Client: The target is protein E6 from human papillomavirus type 60.

Target sequence: MQMEEDRFPTTVADYCSEFDIPLKDLKLKCVFCRFYLTEQQLAAFYIKNLKLVWKNRYCFACCTPCLRLTAKFEAENYFQCMCKGEVLEVLTRIPLSSLSVRCFDCLTLLSFAEKIDCIISGQNFYLVRGRWRSYCRNCIEK

Starting minibinder: SRLRRKLEFLLAVLDHQEEREDVDREAVRAATRVARRYANDPDATERQAERALREVARATGNPLFVDQFDEYLDFF

This is the structural model for those sequences.
């Protein structure tokens, strides 16, 4: 269904809602490698609240391997600074519970508990392209 | 340099694509050789590096690396 004002949905949730398609039936290709995402990769993209890419009315997402490559690229090219988590609230003037932090390796949004885990374990928090990174529970052990 | 970093990203994506059975491996290898030559050449001009990037994008069927790469860094 074509939207009024020619707007395209920018999240998987909005796509599924606007076109009345269950997530299990949605097939999207990766913008970088052009292979279809597996069901697991699409679910991961969806859970991370990442934005869809539209080119010439074709919709793309990003598979897990290419997303990790993107995270690495951004860290290498747009690193700004780093700090320990103990000073993060003072530095940003944002309560930790409200501060958006993504995983350095996989870009998953960290829960409050995961942010606390990073502080307790002594992990650095990195500012990359204006957004904070540390490590989710799955990546912190590695 | 930013252009060198884009070539490195593309090389990593090509490694991922080469492991898939439905890609033209000769085209990917040829594109990889071009990209590595310019990524490692300290004397390469921006024009040479841009040409290398465009050839790899053409060979892999992914022109987005040249024209829209920075837009796809805004996933969040």
């Amino acid at each position: 269904m074509q939207m009024e004002e020619d707007r395209f949905p920018t999240t998987v949730a909005d796509y599924c809602s606007e076109f009345d398609i269950p997530l299990k039936d949605l097939k999207l290709k990766c913008v970088f490698c052009r292979f279809y995402l597996t069901e697991q990769q699409l679910a991961a993209f969806y859970i991370k609240n990442l934005k869809l890419v539209w080119k010439n009315r074709y919709c793309f997402a990003c598979c897990t391997p290419c997303l990790r490559l993107t995270a690495k690229f951004e860290a290498e090219n747009y690193f700004q600074c780093m700090c320990k988590g103990e000073v993060l609230e003072v530095l940003t003037r944002i309560p930790l519970s409200s501060l958006s932090v993504r995983c350095f390796d996989c870009l998953t949004l960290l829960s409050f508990a995961e942010k606390i885990d990073c502080i307790i374990s002594g992990q650095n928090f990195y500012l990359v392209r204006g957004r904070w990174r540390s490590y989710c529970r799955n990546c912190i052990e590695k | 340099s930013r252009l060198r970093r884009k070539l490195e990203f593309l090389l990593a994506v090509l490694d991922h694509q080469e492991e898939r059975e439905d890609v033209d491996r000769e085209a990917v290898r040829a594109a990889t050789r071009v990209a590595r030559r310019y990524a490692n050449d300290p004397d390469a001009t921006e024009r040479q590096a841009e040409r290398a990037l465009r050839e790899v994008a053409r060979a892999t069927g992914n022109p987005l690396f040249v024209d829209q790469f920075d837009e796809y860094l805004d996933f969040f």

Consultant: Every structure and outcome here is predicted by a model, and none comes from a binding measurement.

Client: What does Arg2→Val/Arg5→Trp do in the binder's first helix?

Consultant: The pair is predicted to be tolerated, without gain, so the starting sequence remains the working design. Arg2 hydrogen-bonds to target Tyr78, and Arg5 rests against target Asn77. The mutant cannot be placed reliably, so what replaces those contacts is unknown.

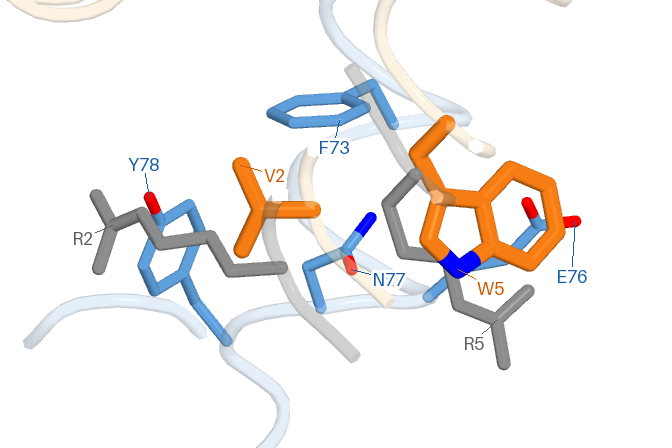
Arg2→Val/Arg5→Trp, with old side chains in gray, new ones in orange, and target Phe73, Glu76, Asn77 and Tyr78 in blue. Only one of the repeated predictions is pictured each time, with dashes for its possible hydrogen bonds; the text counts only contacts that most of the models share.

Client: And Val13→Asn, further along that helix?

Consultant: Predicted affinity falls, and valine stays. It lies against target Phe32 and Cys33, a nonpolar patch that would probably repay an amide poorly for shedding its water. That is an inference, since the mutant's pose is uncertain.

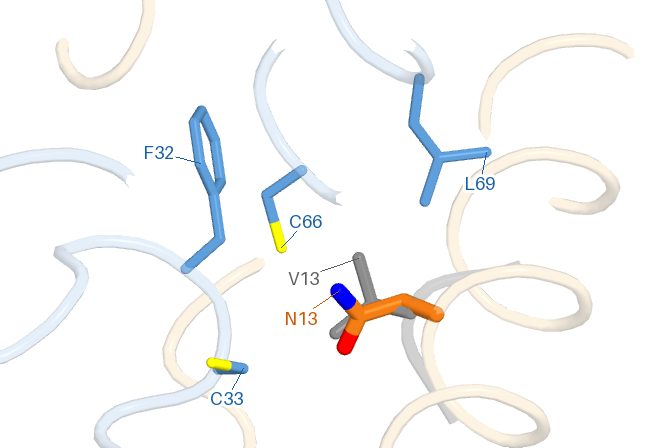
Val13→Asn near target Phe32, Cys33, Cys66 and Leu69.

Client: How about Gln17→Trp/Asn62→Tyr?

Consultant: Predicted affinity hardly moves, and neither is kept. In the first helix, Trp17 preserves glutamine's hydrogen bond to the target's Cys33 backbone and also reaches its Arg34. In the binder's loop, Tyr62 leans on Arg34 instead of hydrogen-bonding to it, and adds a bond to the target's Val31 backbone. Losses elsewhere, including binder Phe9's contact with target Phe73, may offset the gains.

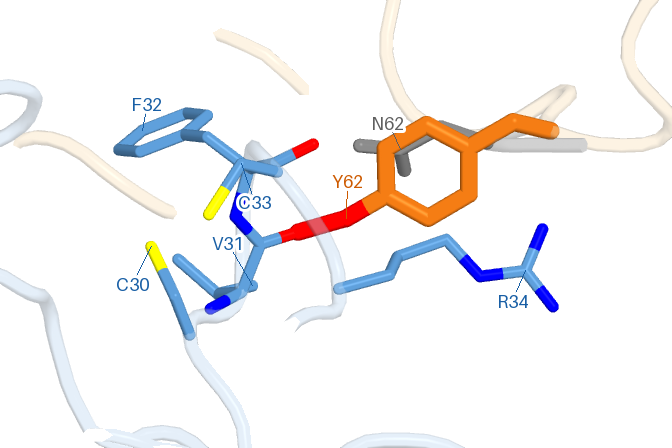
Asn62→Tyr beside target Val31, Phe32, Cys33 and Arg34.

Client: What about Phe65→Leu/Phe69→Leu, in the binder's C-terminal loop?

Consultant: This mutant slightly outperforms in silico and becomes the working design. Binder Leu65 still meets target Phe32, while binder Leu69 touches both Phe32 and Phe73 on the target, where the old ring met only Phe73. Smaller hydrophobic side chains may fit these aromatics more easily, though neither change is tested alone.

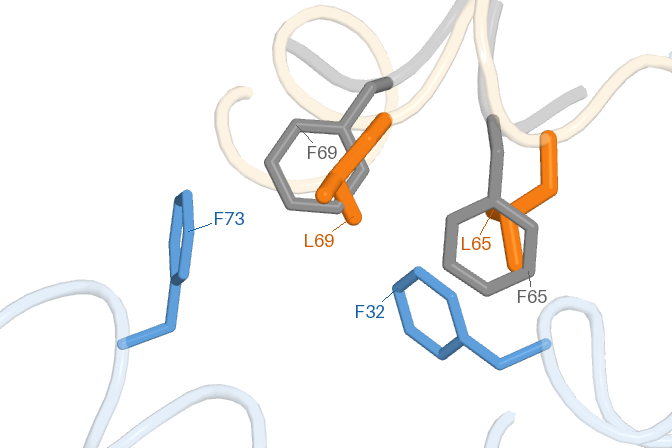
Phe65→Leu/Phe69→Leu with target Phe32 and Phe73.

Client: What happens with the loop changes Arg20→Leu/Asp70→Lys?

Consultant: They are predicted to be severely damaging and are dropped. In the working design, Arg20 lies against target Phe35 and Asp70 hydrogen-bonds to target Tyr78. Lysine reverses the charge and cannot accept a hydrogen bond as aspartate does, but without a dependable pose the cause is unresolved.

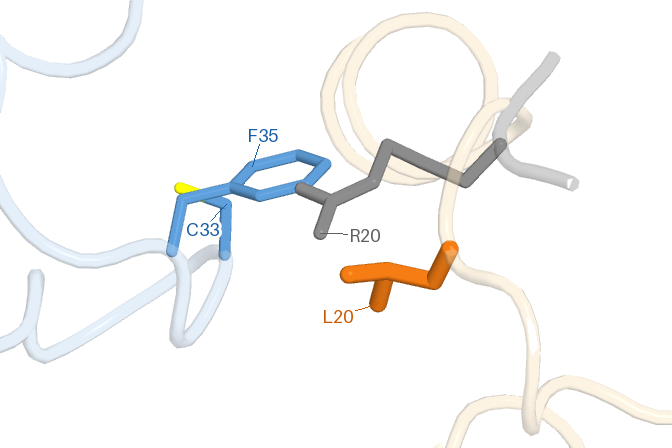
Arg20→Leu near target Cys33 and Phe35, with the old binder overlaid on the new pose.

Client: And Thr60→Leu, in the third helix?

Consultant: It is expected to bind about equally well, so threonine stays. Threonine only grazes target Cys33, and leucine just brushes Cys33 and Arg34. The position seems too peripheral for extra hydrophobic bulk to matter.

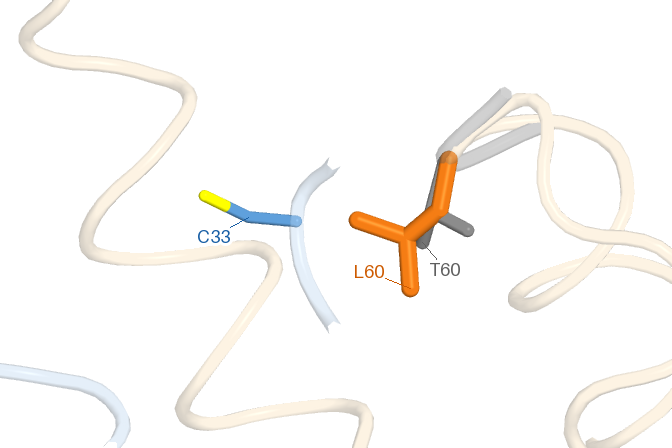
Thr60→Leu beside target Cys33.

Client: How does Gln17→Met/Leu73→Ile fare?

Consultant: Predicted affinity rises sharply, making this the working design. Met17 gives up the hydrogen bond to target Cys33 but stays against it and Phe35, which suit a flexible, nonpolar side chain. Binder loop residue 73 leaves target Thr70, Phe73 and Arg129 for the hydrophobic Val31 and Phe32. Binder Asp74 also gains a salt bridge to target Arg131. Isoleucine's branching near the backbone may reseat the tail, but the credit belongs to the pair.

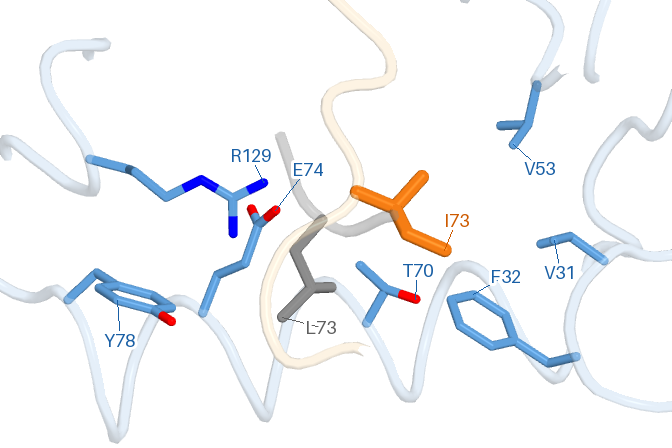
Leu73→Ile among target Val31, Phe32, Val53, Thr70 and Arg129.

Client: What about Leu64→Val/Phe75→Gln, both in the C-terminal loop?

Consultant: It probably underperforms in silico and is set aside. Binder Phe75 occupies a hydrophobic pocket that includes target Phe32, Phe45, Leu50, Val53 and Leu67, and its backbone bonds to that of target Lys51. Polar glutamine merely skims the rim, and binder Phe76 loses contacts too. Residue 64 moves from the edge of target Arg34 onto Lys55. Leaving the pocket may cost something, but this pair cannot establish that.

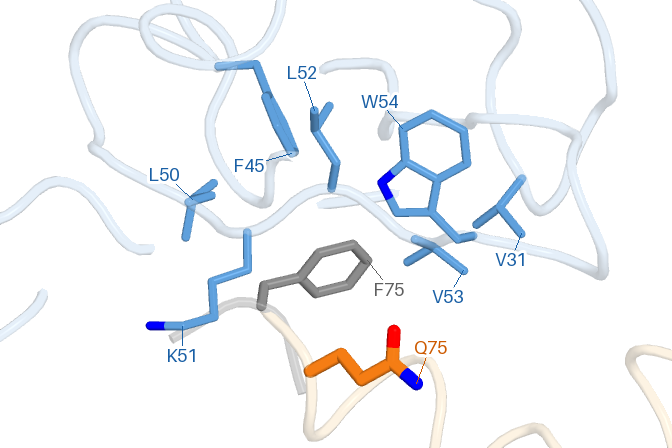
Phe75→Gln with target Phe45, Leu50, Lys51 and Val53.

Client: And Phe75→Lys alone?

Consultant: The change is predicted to be tolerated, though it brings no gain and is not kept. The pose shifts, and lysine trades most of the pocket for a salt bridge with target Glu5, still touching Val53. New hydrogen bonds from binder Arg2 and Asn62 to target Tyr78 and Lys55, respectively, may help compensate.

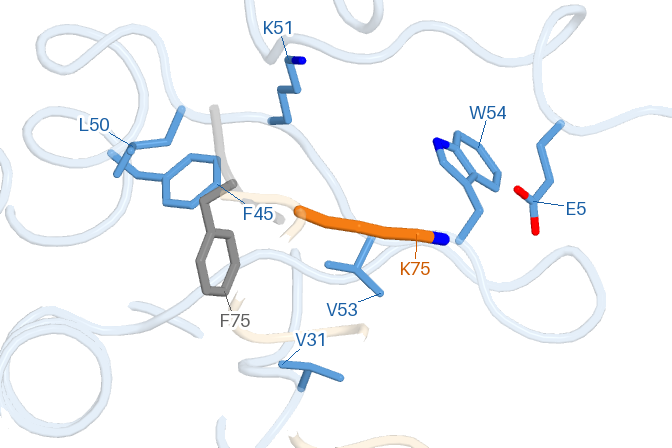
Phe75→Lys with target Glu5, Phe45, Leu50 and Val53.

Client: What does Leu64→Val do by itself?

Consultant: It is predicted to be advantageous and joins the working design. Leucine only brushes target Arg34, and valine has no lasting target contact, so the contacts do not explain the gain. It does suggest that the probable loss with Leu64→Val/Phe75→Gln comes from glutamine or from the combination.

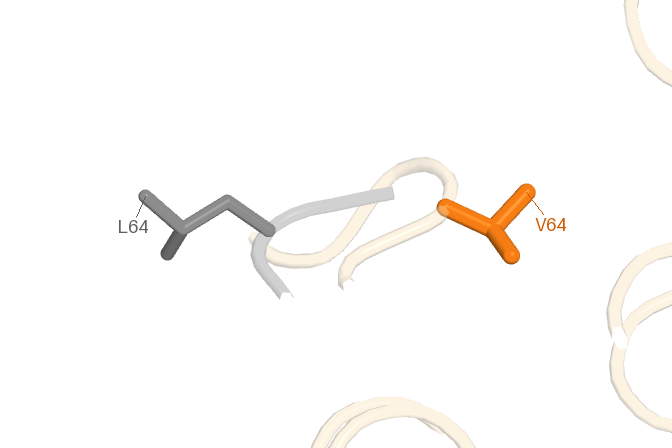
Leu64→Val, with the old binder overlaid on the new pose and no target residue near enough to draw.

Client: How about Val13→Phe/Phe76→Trp?

Consultant: This mutant is expected to be a weaker binder, so the working design stands. Phe13 additionally reaches target Cys66, but binder Phe9 and His16 lose their contacts with target Phe32 and Cys33. At the binder's terminus, Trp76 keeps target Arg102 and Arg131 and adds Ser100, while losing Leu50, Leu107 and the hydrogen bond to Lys51. Either larger side chain could be too bulky for its site.

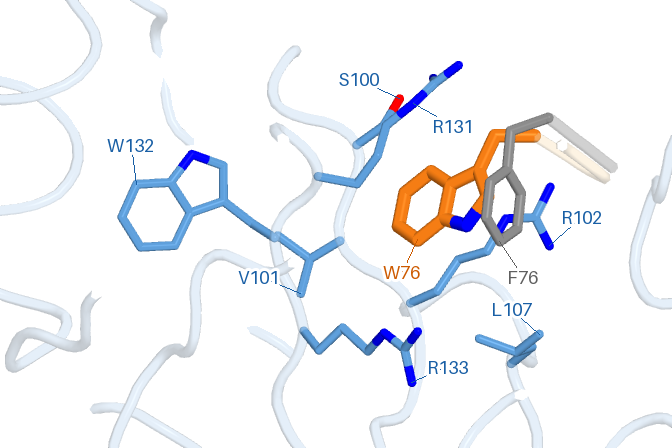
Phe76→Trp among target Ser100, Arg102, Leu107 and Arg131.

Client: And Arg20→His/Ile73→Leu?

Consultant: Predicted affinity falls steeply, and both changes are discarded. His20 still meets target Phe35, but the pose shifts. Where Ile73 nestles against target Val31, Phe32 and Val53, leucine finds no stable partner. That fits a preference for isoleucine's shape, although replacing Arg20 may also contribute.

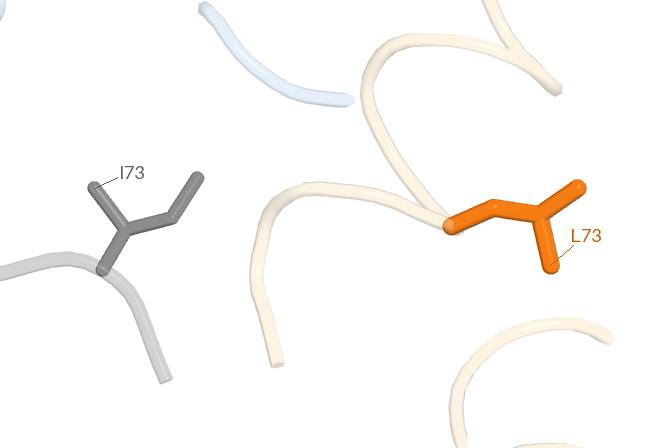
Ile73→Leu, with the old binder superimposed on the new pose and no target residue within drawing range.

Client: What about Ile73→Trp?

Consultant: It underperforms in silico, so isoleucine stays. Tryptophan leaves the target's Val31, Phe32 and Val53 for its Phe73 and Arg129, much where the original leucine sits. This single change suggests that hydrophobicity is not enough, and the side chain must also fit the patch.

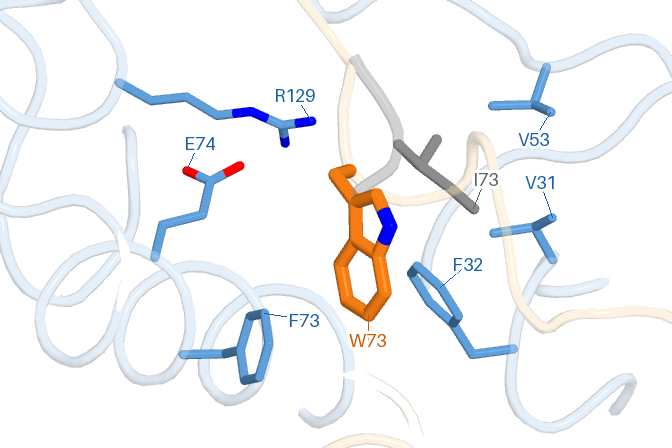
Ile73→Trp with target Val31, Phe32, Val53, Phe73 and Arg129.

Client: How does Asp74→Ala/Phe75→Gln fare?

Consultant: Predicted affinity is about level, and the working design is unchanged. Ala74 loses the salt bridge to target Arg131 but hydrogen-bonds to it through the backbone, while Gln75 again skirts the pocket. The pose shifts, and a new salt bridge between binder Arg5 and target Glu76 may make up some of the difference.

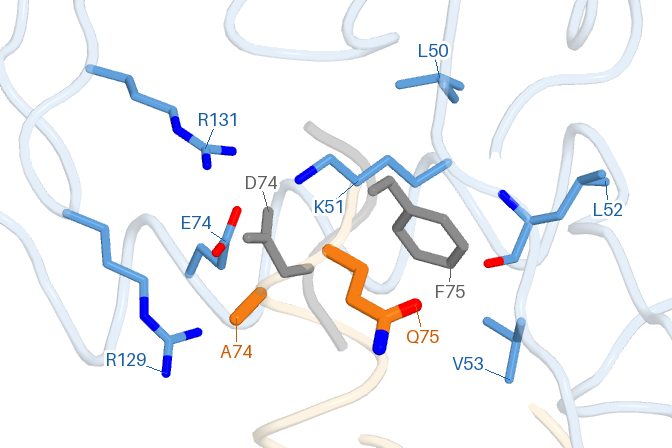
Asp74→Ala/Phe75→Gln near target Lys51, Val53, Arg129 and Arg131.

Client: Which design is best overall?

Consultant: The one carrying Gln17→Met/Leu64→Val/Phe65→Leu/Phe69→Leu/Leu73→Ile. It is expected to be a far stronger binder than the start, with moderate confidence in the modelled interface.

Final sequence: SRLRRKLEFLLAVLDHMEEREDVDREAVRAATRVARRYANDPDATERQAERALREVARATGNPVLVDQLDEYIDFF

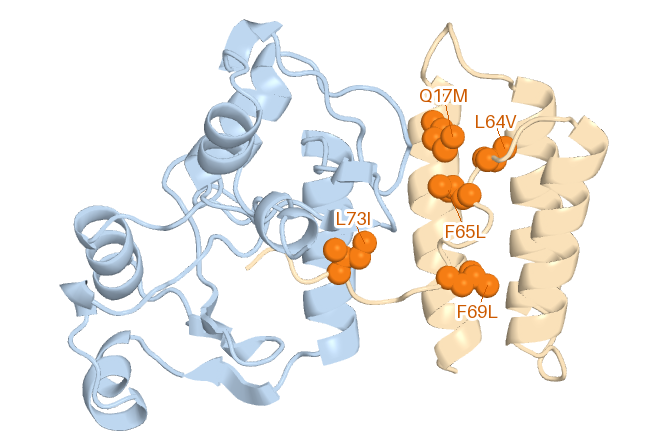
The final complex, with the target in pale blue, the binder in pale orange and the changed side chains as orange spheres.

Client: So what does this target want from a binder?

Consultant: The predictions favor well-fitting nonpolar side chains around target Phe32, supplied by both a helix and a tail. In the helix, binder Phe9, Ala12, Val13, His16 and Met17 cover a surface including target Phe32, Cys33, Phe35 and Leu69. Position 13 does best with valine, as mutants carrying polar asparagine or bulky phenylalanine lose ground. Binder Arg20 is prudent to keep, since both mutants replacing it fare far worse, though each has another change.

In the tail, the predictions favor isoleucine at 73, against target Val31, Phe32 and Val53, along with valine at 64 and, slightly, leucines at 65 and 69. Binder Asp74 pairs with target Arg131 and binder Phe75 fills the hydrophobic pocket, yet shifted poses can do without them. Binder Phe76 lies among the target's Leu50, Arg102, Leu107 and Arg131. The predictions argue against tryptophan at 73 and, from paired changes only, against leucine there or tryptophan at 76.